Shaping an antibody Fv against RaiA

A tyrosine on one helix formed the landmark of this site on RaiA, a bacterial ribosome-associated translation inhibitor. Small polar residues lay beside it, and a neighbouring helix began with acidic ones. All structures and binding outcomes here were computed, and none was tested by experiment.

Target sequence: MAIQIHAKGLTLLDEEKAHAQEKAERILHLSKNAESNESVKVKFEIDKEQGEDKQHQFTCTITLDLPGKVLRAESHNSGVYSAIDDASKKMKAQFQKEKGKGKHM

Starting Fv: VH: EVQLQQSGPELVKPGASVKISCKASGYTLTYDSINWVKQSHGKNLEWIGLISRGNGATRYNQKFKGKATLTVDKSSRTAYMELLSLTSEDSAVYYCARLYPPFGRRLVWGAGTTVTVSS VL: DIQMTQTTSSLSASLGDRVTISCRASQDIYEYLHWYQQKPDGTVNLLIFYADDLQSGVPSRFSGSGSGTDYSLTISNLEQEDIATYFCQQVNEFPYTFGGGTKLEIK

This is the structural model for those sequences.
């Protein structure tokens, strides 16, 4: 329930689904370290684009529902795994930015 | 401890078809795919395709569409590859393999199945 | 399709040597690259997955490195059992593709 993985334009392989699940679990873990409740949710959406652009054939969109805000990250890659990885890196970076990083002067 | 057991060698006539099998032992996962790889004399390794043992989803190398058909028996979770309309160019060793890229699980190749097409 | 190039098809070395085998992809493969060892009897073993992760049970004298389009396998302290052909494979996008192999021989 806290993790949802959806696909459009393709049937995900079991291992592709497992990869997305693992990345979603890591994002959820990071978010729950900052929050101590069950209101945090993460959704992965993997879409296969129609057309000629193999470099951007797959889109991975991550939505992270936090108390009081929603974060969204998106990637476009030639492979499902790399799309998931790139979107996950973007989400982690966006989450760190929203939480604020201590900068030492 | 995971092993992939492939069926034995096949000697077949041109124009026939052959079906070879790949059965996983030691550990059964619904989250893996069985990949098939061709190695012919004087040629490098070629990826034929894969089939997910859990949901039956397939991916094919376009070069092998119409030549190879991948299936899975749900009850035994045995993967099969059928090669159609055999010619001498199909004589090769065919491997099955688990090639799942992330997670650090043991990736394993079967011992190979030699297919010899002779007139 | 992504072309995987191993420019060295054959390599001779002495026991105890350090050897490096190169593999280049025609485009970025995001470290989705495996290294395999094929023994003379045809047995194929995984050495390195995801560019630099050592497979369980593989000796630590094997290591992988690289990113983007350029990858390498290093074997330190070469042993007799390391006589084999070494293949790289990209698993970023379909069809998965292999390098042409590098045959390692002992002088």
């Amino acid at each position: 329930m806290a993790i949802q993985i959806h696909a459009k334009g393709l049937t995900l392989l079991d291992e592709e689904k497992a990869h997305a699940q693992e990345k979603a679990e890591r994002i959820l873990h990071l978010s729950k370290n900052a929050e101590s409740n069950e209101s945090v949710k993460v959704k992965f959406e993997i879409d296969k684009e129609q057309g000629e652009d193999k470099q951007h054939q797959f889109t991975c969109t991550i939505t992270l529902d936090l108390p009081g805000k929603v974060l969204r990250a998106e990637s476009h890659n030639s492979g499902v795994y790399s799309a998931i990885d790139d979107a996950s890196k973007k989400m982690k970076a966006q989450f760190q930015k929203e939480k604020g990083k201590g900068k030492h002067m | 401890e995971v092993q992939l057991q492939q069926s034995g060698p096949e000697l077949v006539k041109p124009g026939a078809s052959v079906k070879i099998s790949c059965k996983a032992s030691g550990y059964t996962l619904t989250y893996d795919s069985i990949n098939w790889v061709k190695q012919s004399h004087g040629k490098n390794l070629e990826w034929i395709g894969l089939i997910s043992r859990g949901n039956g989803a397939t991916r094919y190398n376009q070069k092998f569409k119409g030549k190879a058909t991948l299936t899975v028996d749900k009850s035994s979770r045995t993967a099969y590859m059928e090669l159609l309309s055999l010619t001498s160019e199909d004589s090769a060793v065919y491997y099955c393999a688990r090639l799942y890229p992330p997670f650090g699980r043991r990736l394993v190749w079967g011992a190979g199945t030699t297919v010899t097409v002779s007139s | 399709d992504i072309q995987m190039t191993q420019t060295t098809s054959s390599l001779s070395a002495s026991l105890g040597d350090r050897v490096t085998i190169s593999c280049r992809a025609s485009q970025d493969i995001y470290e989705y690259l495996h290294w395999y060892q094929q023994k003379p009897d045809g047995t194929v073993n995984l050495l390195i997955f995801y560019a630099d992760d050592l497979q369980s049970g593989v000796p630590s004298r094997f290591s992988g490195s690289g990113s983007g389009t350029d990858y390498s396998l290093t074997i330190s302290n070469l042993e007799q059992e390391d006589i084999a052909t070494y293949f790289c494979q990209q698993v970023n996008e379909f069809p998965y593709t292999f390098g042409g192999g590098t045959k390692l021989e002992i002088k």

Residues are numbered sequentially along each chain. Initially, the heavy chain covered the target's stretch from Thr11 to Glu22, the light chain chiefly faced its Asn77, Ser78, Ser82 and Asp85, and both met its Tyr81. Each candidate was built on the best design so far, the incumbent, and compared with it.

The first candidate swapped light-chain Val91 to Leu and Asn92 to Gln. Versus the incumbent, it was predicted to be the stronger binder, and both swaps were kept. Gln92 retained hydrogen bonds to the target's Ser78 and Ser82 and added its Asn77, plausibly through longer reach. Leu91 made no lasting contact, and neither swap could be credited alone.

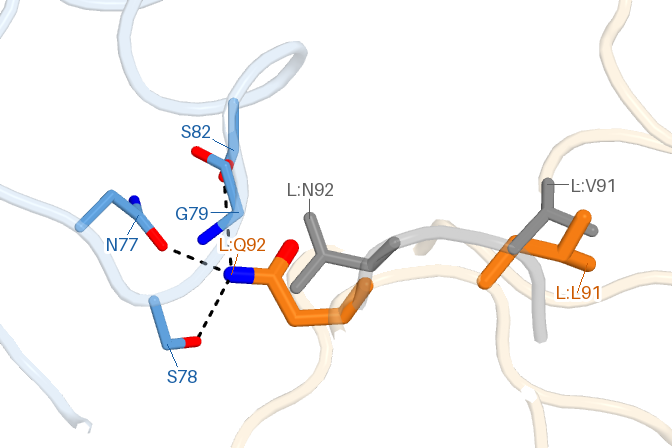
Light-chain Val91 to Leu and Asn92 to Gln (old side chains gray, new orange), with target Asn77, Ser78 and Ser82 in blue. Only one of the repeated predictions is pictured each time, with dashes for its possible hydrogen bonds; the text counts only contacts that most of the models share.

Light-chain Glu93 to Asp made the binder far inferior in predicted binding. Glu93 had rested against the target's Ser78 and hydrogen-bonded to it. The shorter Asp bonded to target Gln57 instead, suggesting that charge could not substitute for reach.

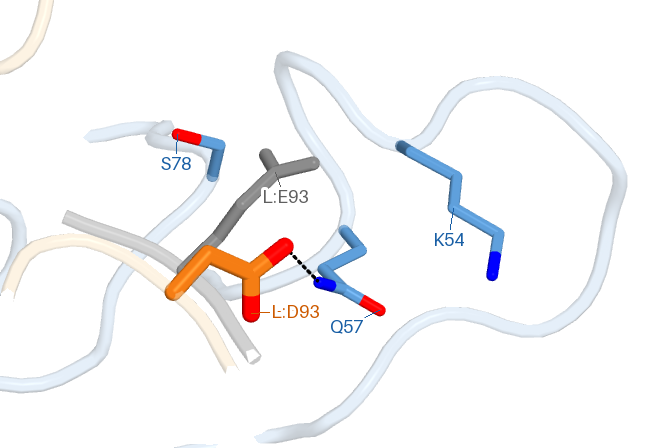
Light-chain Glu93 to Asp, with target Lys54, Gln57 and Ser78.

With light-chain Gln92 swapped to Ser, the binder was expected to hold far more loosely. Gln92 had linked the target's Asn77, Ser78 and Ser82. Serine was perhaps too short for this, but the variant could not be placed reliably, leaving its contacts unknown.

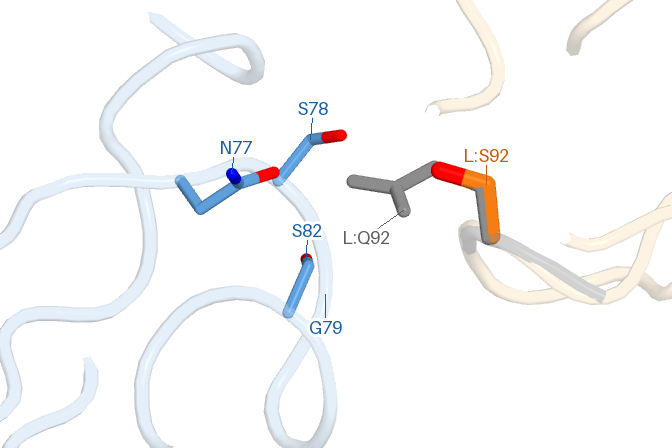
Light-chain Gln92 to Ser, laid onto the earlier pose, with target Asn77, Ser78 and Ser82.

The heavy-chain Gly54 to Asn variant was predicted to be the stronger binder and became the incumbent. Glycine had offered the target's Asp14 only a backbone hydrogen bond. Asparagine both bonded to it and nestled against it, an amide being a natural partner for a carboxylate.

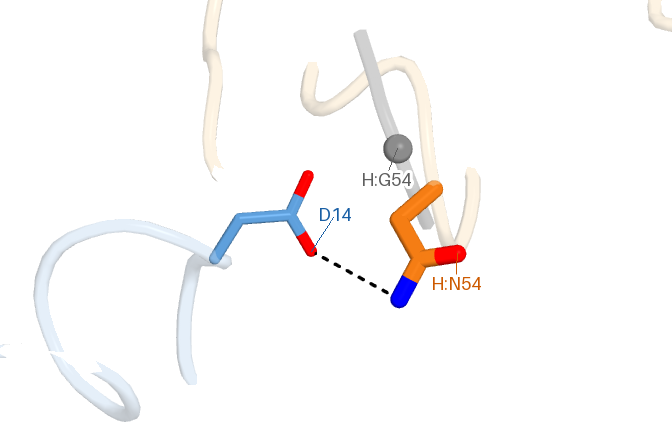
Heavy-chain Gly54 to Asn, with target Asp14.

Heavy-chain Asp32 to Asn, together with light-chain Glu93 to Asp, left the binder inferior in modelled binding. Heavy-chain position 32 only grazed the target either way, while light-chain Asp93 again traded target Ser78 for Gln57.

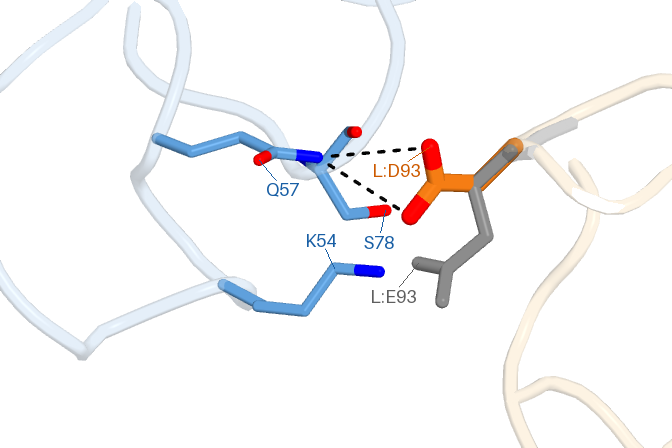
Light-chain Glu93 to Asp, with target Lys54, Gln57 and Ser78.

When light-chain Glu93 to Asp was retried alone, the binder was expected to hold more loosely. Asp93 now formed a salt bridge with the target's Lys54 besides bonding to its Gln57, but these apparently did not repay the loss of target Ser78.

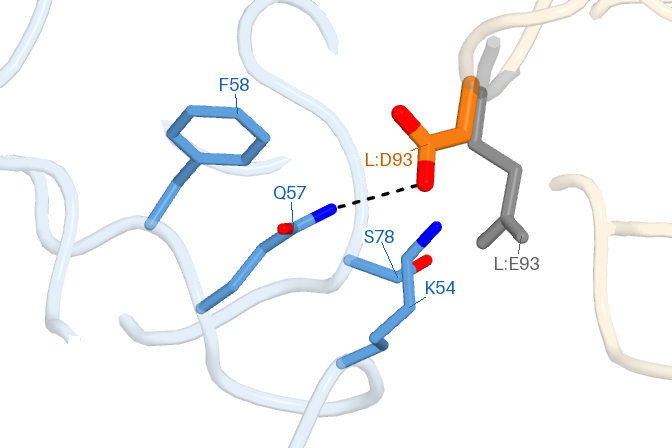
Light-chain Glu93 to Asp, with target Lys54, Gln57, Phe58 and Ser78.

The heavy-chain Pro102 to His variant was predicted to be a much weaker binder. Proline had lain against the target's His19, whereas histidine found no stable partner. Proline's compact ring may also have held the CDR-H3 loop in shape.

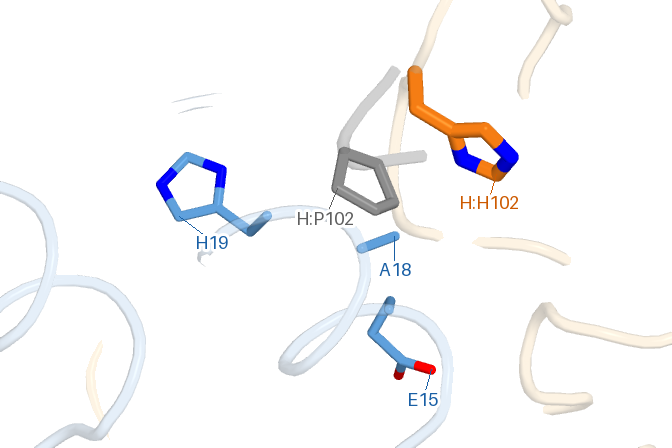
Heavy-chain Pro102 to His, with target Glu15, Ala18 and His19.

Heavy-chain Ser33 to Ala made computed binding far inferior. Both residues bonded to the target's Glu15 through their backbone, but only serine added a side-chain hydrogen bond. A methyl group against that carboxylate was apparently a poor replacement for a hydroxyl.

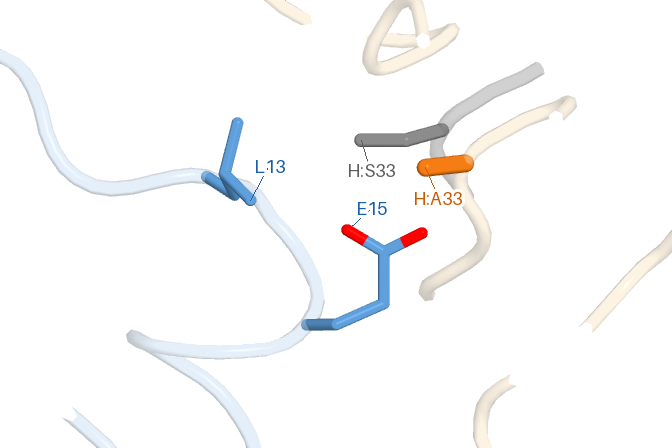
Heavy-chain Ser33 to Ala, with target Leu13 and Glu15.

With light-chain Tyr96 swapped to Phe, the binder was expected to hold far more loosely. Tyr96 had merely brushed the target's Tyr81, and Phe96 made no lasting contact. This hardly explained so large a drop, although the hydroxyl may have supported neighbouring loops.

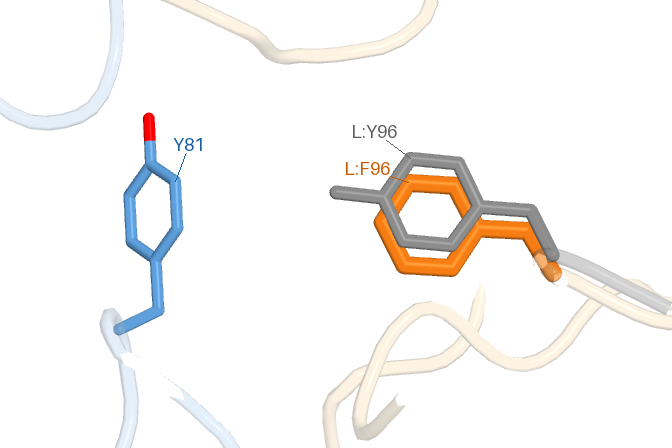
Light-chain Tyr96 to Phe, with target Tyr81.

A candidate combining heavy-chain Pro101 to Val with light-chain Glu93 to Asp was predicted to be much weaker. Neither heavy-chain residue contacted the target consistently in this comparison, and light-chain Asp93 again left target Ser78 for Gln57. Valine's share of the loss was unclear.

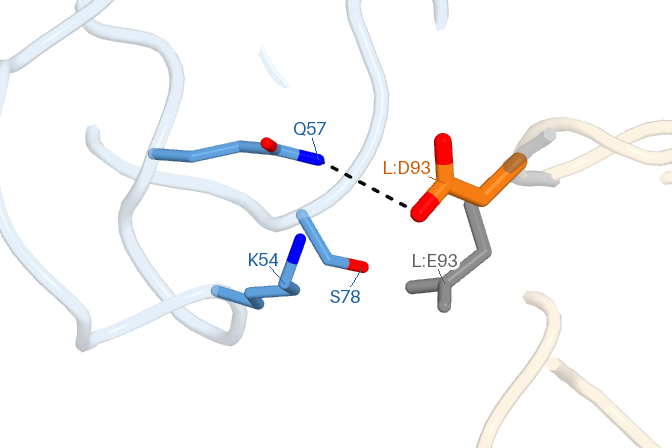
Light-chain Glu93 to Asp, with target Lys54, Gln57 and Ser78.

Heavy-chain Asn55 to Leu and Phe103 to His made the binder superior in modelled binding, and both were carried forward. Position 55 exchanged a hydrogen bond to the target's Leu12 backbone for a snug fit against its Asp14. Phe103 had skimmed target Ala18, while His103 had no regular partner. Heavy-chain Arg59 lost its salt bridge to target Glu16. The new packing may have outweighed these losses, but the swaps were not separated.

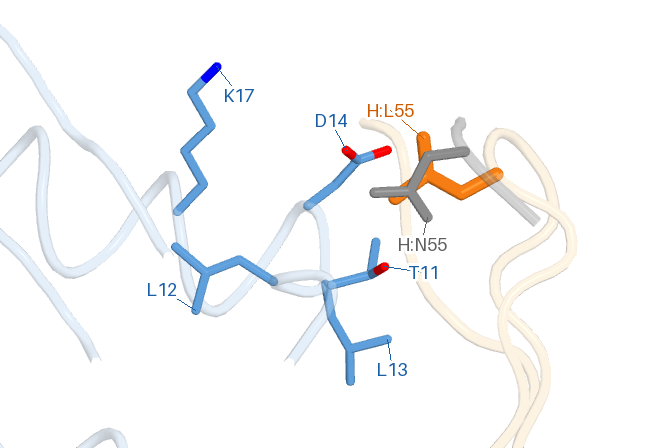
Heavy-chain Asn55 to Leu, with target Thr11, Leu12, Leu13, Asp14 and Lys17.

Once light-chain Phe94 was swapped to Leu, the binder was expected to hold far more loosely. Phe94 had lightly touched the target's Leu13 and Glu16, whereas Leu94 made a backbone hydrogen bond to its Lys54. The ring may have mattered more than its sparse contacts implied.

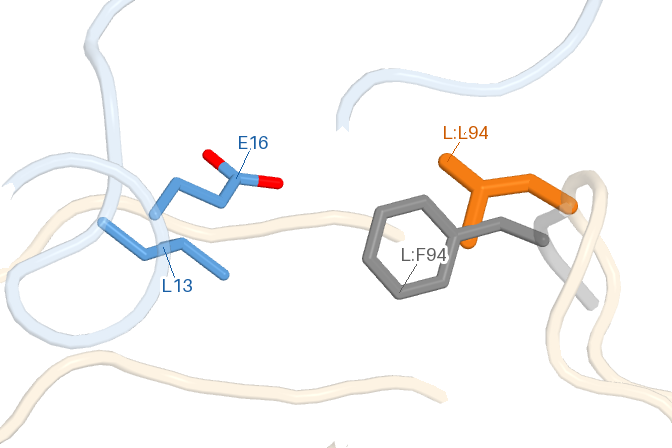
Light-chain Phe94 to Leu, with target Leu13 and Glu16.

The variant with light-chain Tyr30 to Ser and Phe94 to Arg was predicted to be much weaker. Arg94 gained a salt bridge to the target's Glu16, but Ser30 lost tyrosine's packing against its Asn77 and Ser82. Heavy-chain Pro101 and Pro102 also lost their contacts. Removing either aromatic ring could have contributed.

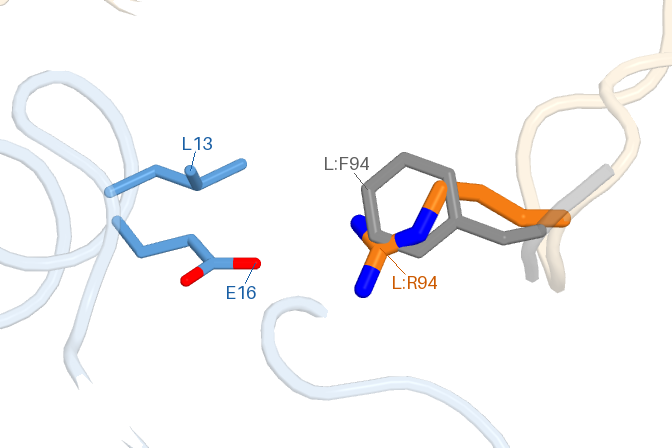
Light-chain Phe94 to Arg, with target Leu13 and Glu16.

Heavy-chain Pro102 to Ser made computed binding inferior. In this incumbent, proline lay against the target's His19 and Tyr81. Serine kept neither contact, and heavy-chain Pro101 also left that tyrosine. With small and large replacements both losing, proline's shape seemed important.

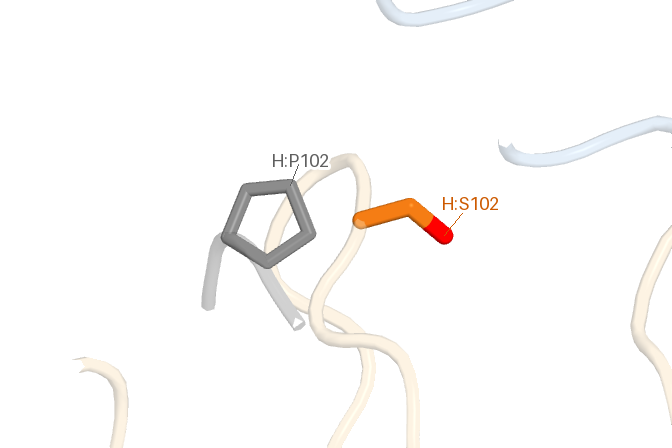
Heavy-chain Pro102 to Ser, with the old binder laid onto the new pose and no target residue near enough to draw.

With light-chain Phe94 to Leu and Tyr96 to Gln, the binder was expected to hold far more loosely. Leu94 again bonded to the target's Lys54, Gln96 lost the faint touch on its Tyr81, and light-chain Tyr30 lost its packing. Both positions had already resisted single swaps.

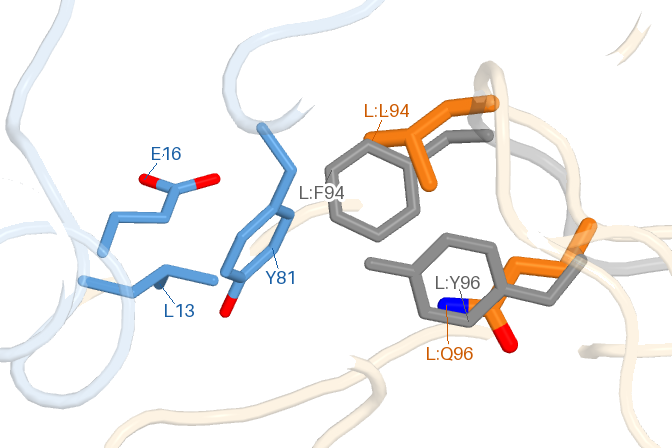
Light-chain Phe94 to Leu and Tyr96 to Gln, with target Leu13, Glu16 and Tyr81.

The variant with heavy-chain Tyr31 to Val and Leu55 to Ile was predicted to be the weaker binder. Both old side chains had pressed against the target's Asp14. Val31 only grazed it, and Ile55 just brushed target Thr11 and Leu12, suggesting that these beta-branched residues covered the aspartate poorly.

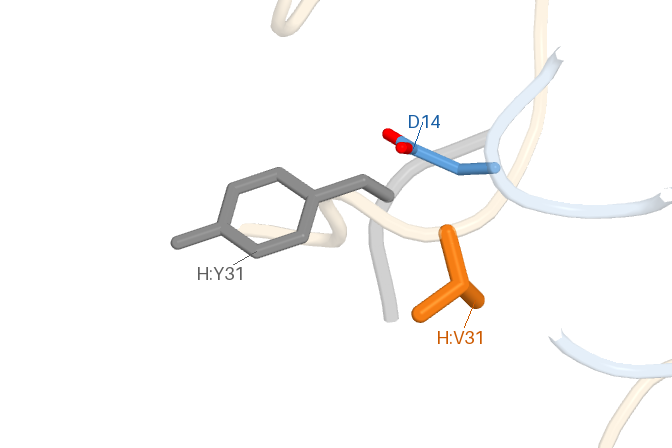
Heavy-chain Tyr31 to Val, with target Asp14.

Heavy-chain Leu55 to Asn, paired with light-chain Gln92 to Val, made modelled binding far inferior. The restored asparagine scarcely met the target's Asp14. Valine sat against target Tyr81 and Ser82 but could not reproduce glutamine's hydrogen bonds. Either loss could have mattered.

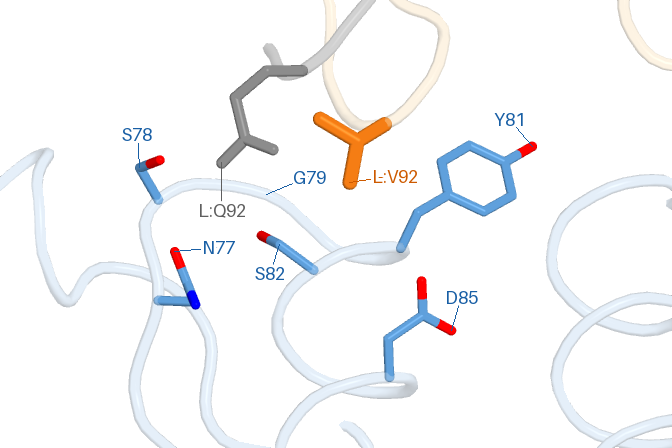
Light-chain Gln92 to Val, with target Asn77, Ser78, Tyr81, Ser82 and Asp85.

With heavy-chain Asp32 swapped to Asn alone, the binder was expected to hold more loosely. Aspartate had skimmed the target's Glu15, and asparagine skimmed its Asp14 as well. These contacts did not explain the decline.

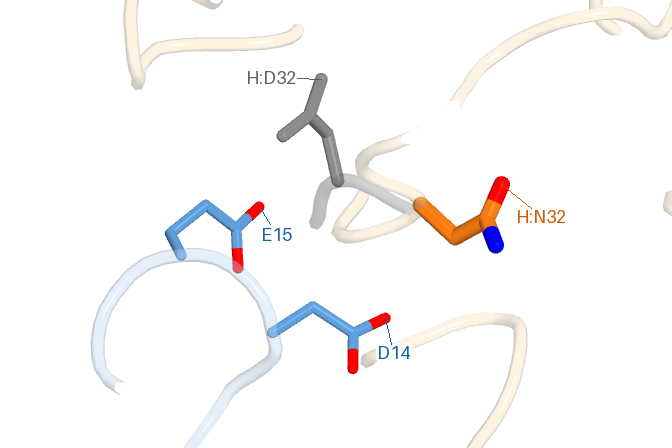
Heavy-chain Asp32 to Asn, with target Asp14 and Glu15.

The best design carried light-chain Leu91 and Gln92 with heavy-chain Asn54, Leu55 and His103. It was predicted to bind far better than the start, through a confidently modelled interface.

Final Fv: VH: EVQLQQSGPELVKPGASVKISCKASGYTLTYDSINWVKQSHGKNLEWIGLISRNLGATRYNQKFKGKATLTVDKSSRTAYMELLSLTSEDSAVYYCARLYPPHGRRLVWGAGTTVTVSS VL: DIQMTQTTSSLSASLGDRVTISCRASQDIYEYLHWYQQKPDGTVNLLIFYADDLQSGVPSRFSGSGSGTDYSLTISNLEQEDIATYFCQQLQEFPYTFGGGTKLEIK

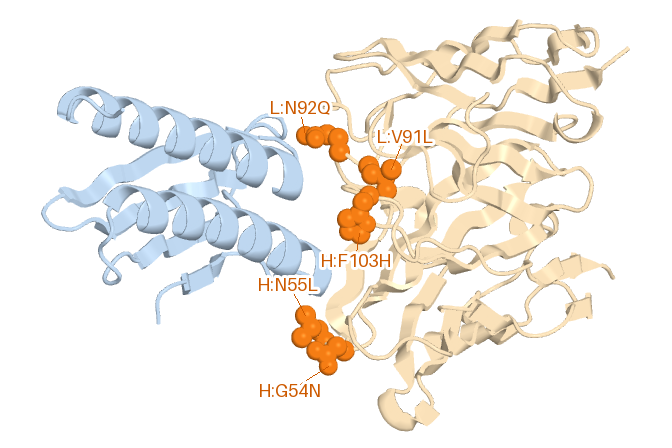
The final complex, with the target pale blue, the binder pale orange and side chains changed from the start as orange spheres.

Against the target's acidic helix, the predictions favored neutral hydrogen-bond donors: heavy-chain Asn54 for Asp14 and heavy-chain Ser33 for Glu15, with heavy-chain Tyr31 and Leu55 packed alongside. Around the target's Tyr81 and His19, the preferred design presented rings, namely heavy-chain Tyr100, Pro101 and Pro102 and light-chain Tyr32. At the target's Asn77, Ser78 and Ser82, the predictions favored the long polar side chains of light-chain Gln92 and Glu93, flanked by light-chain Tyr30.

They disfavored shortening those polar side chains, replacing heavy-chain Pro102 or removing the hydroxyl of heavy-chain Ser33. New salt bridges did not rescue variants that gave up established contacts, and even light-chain Phe94 and Tyr96 and heavy-chain Asp32, which scarcely met the target, were best left in place.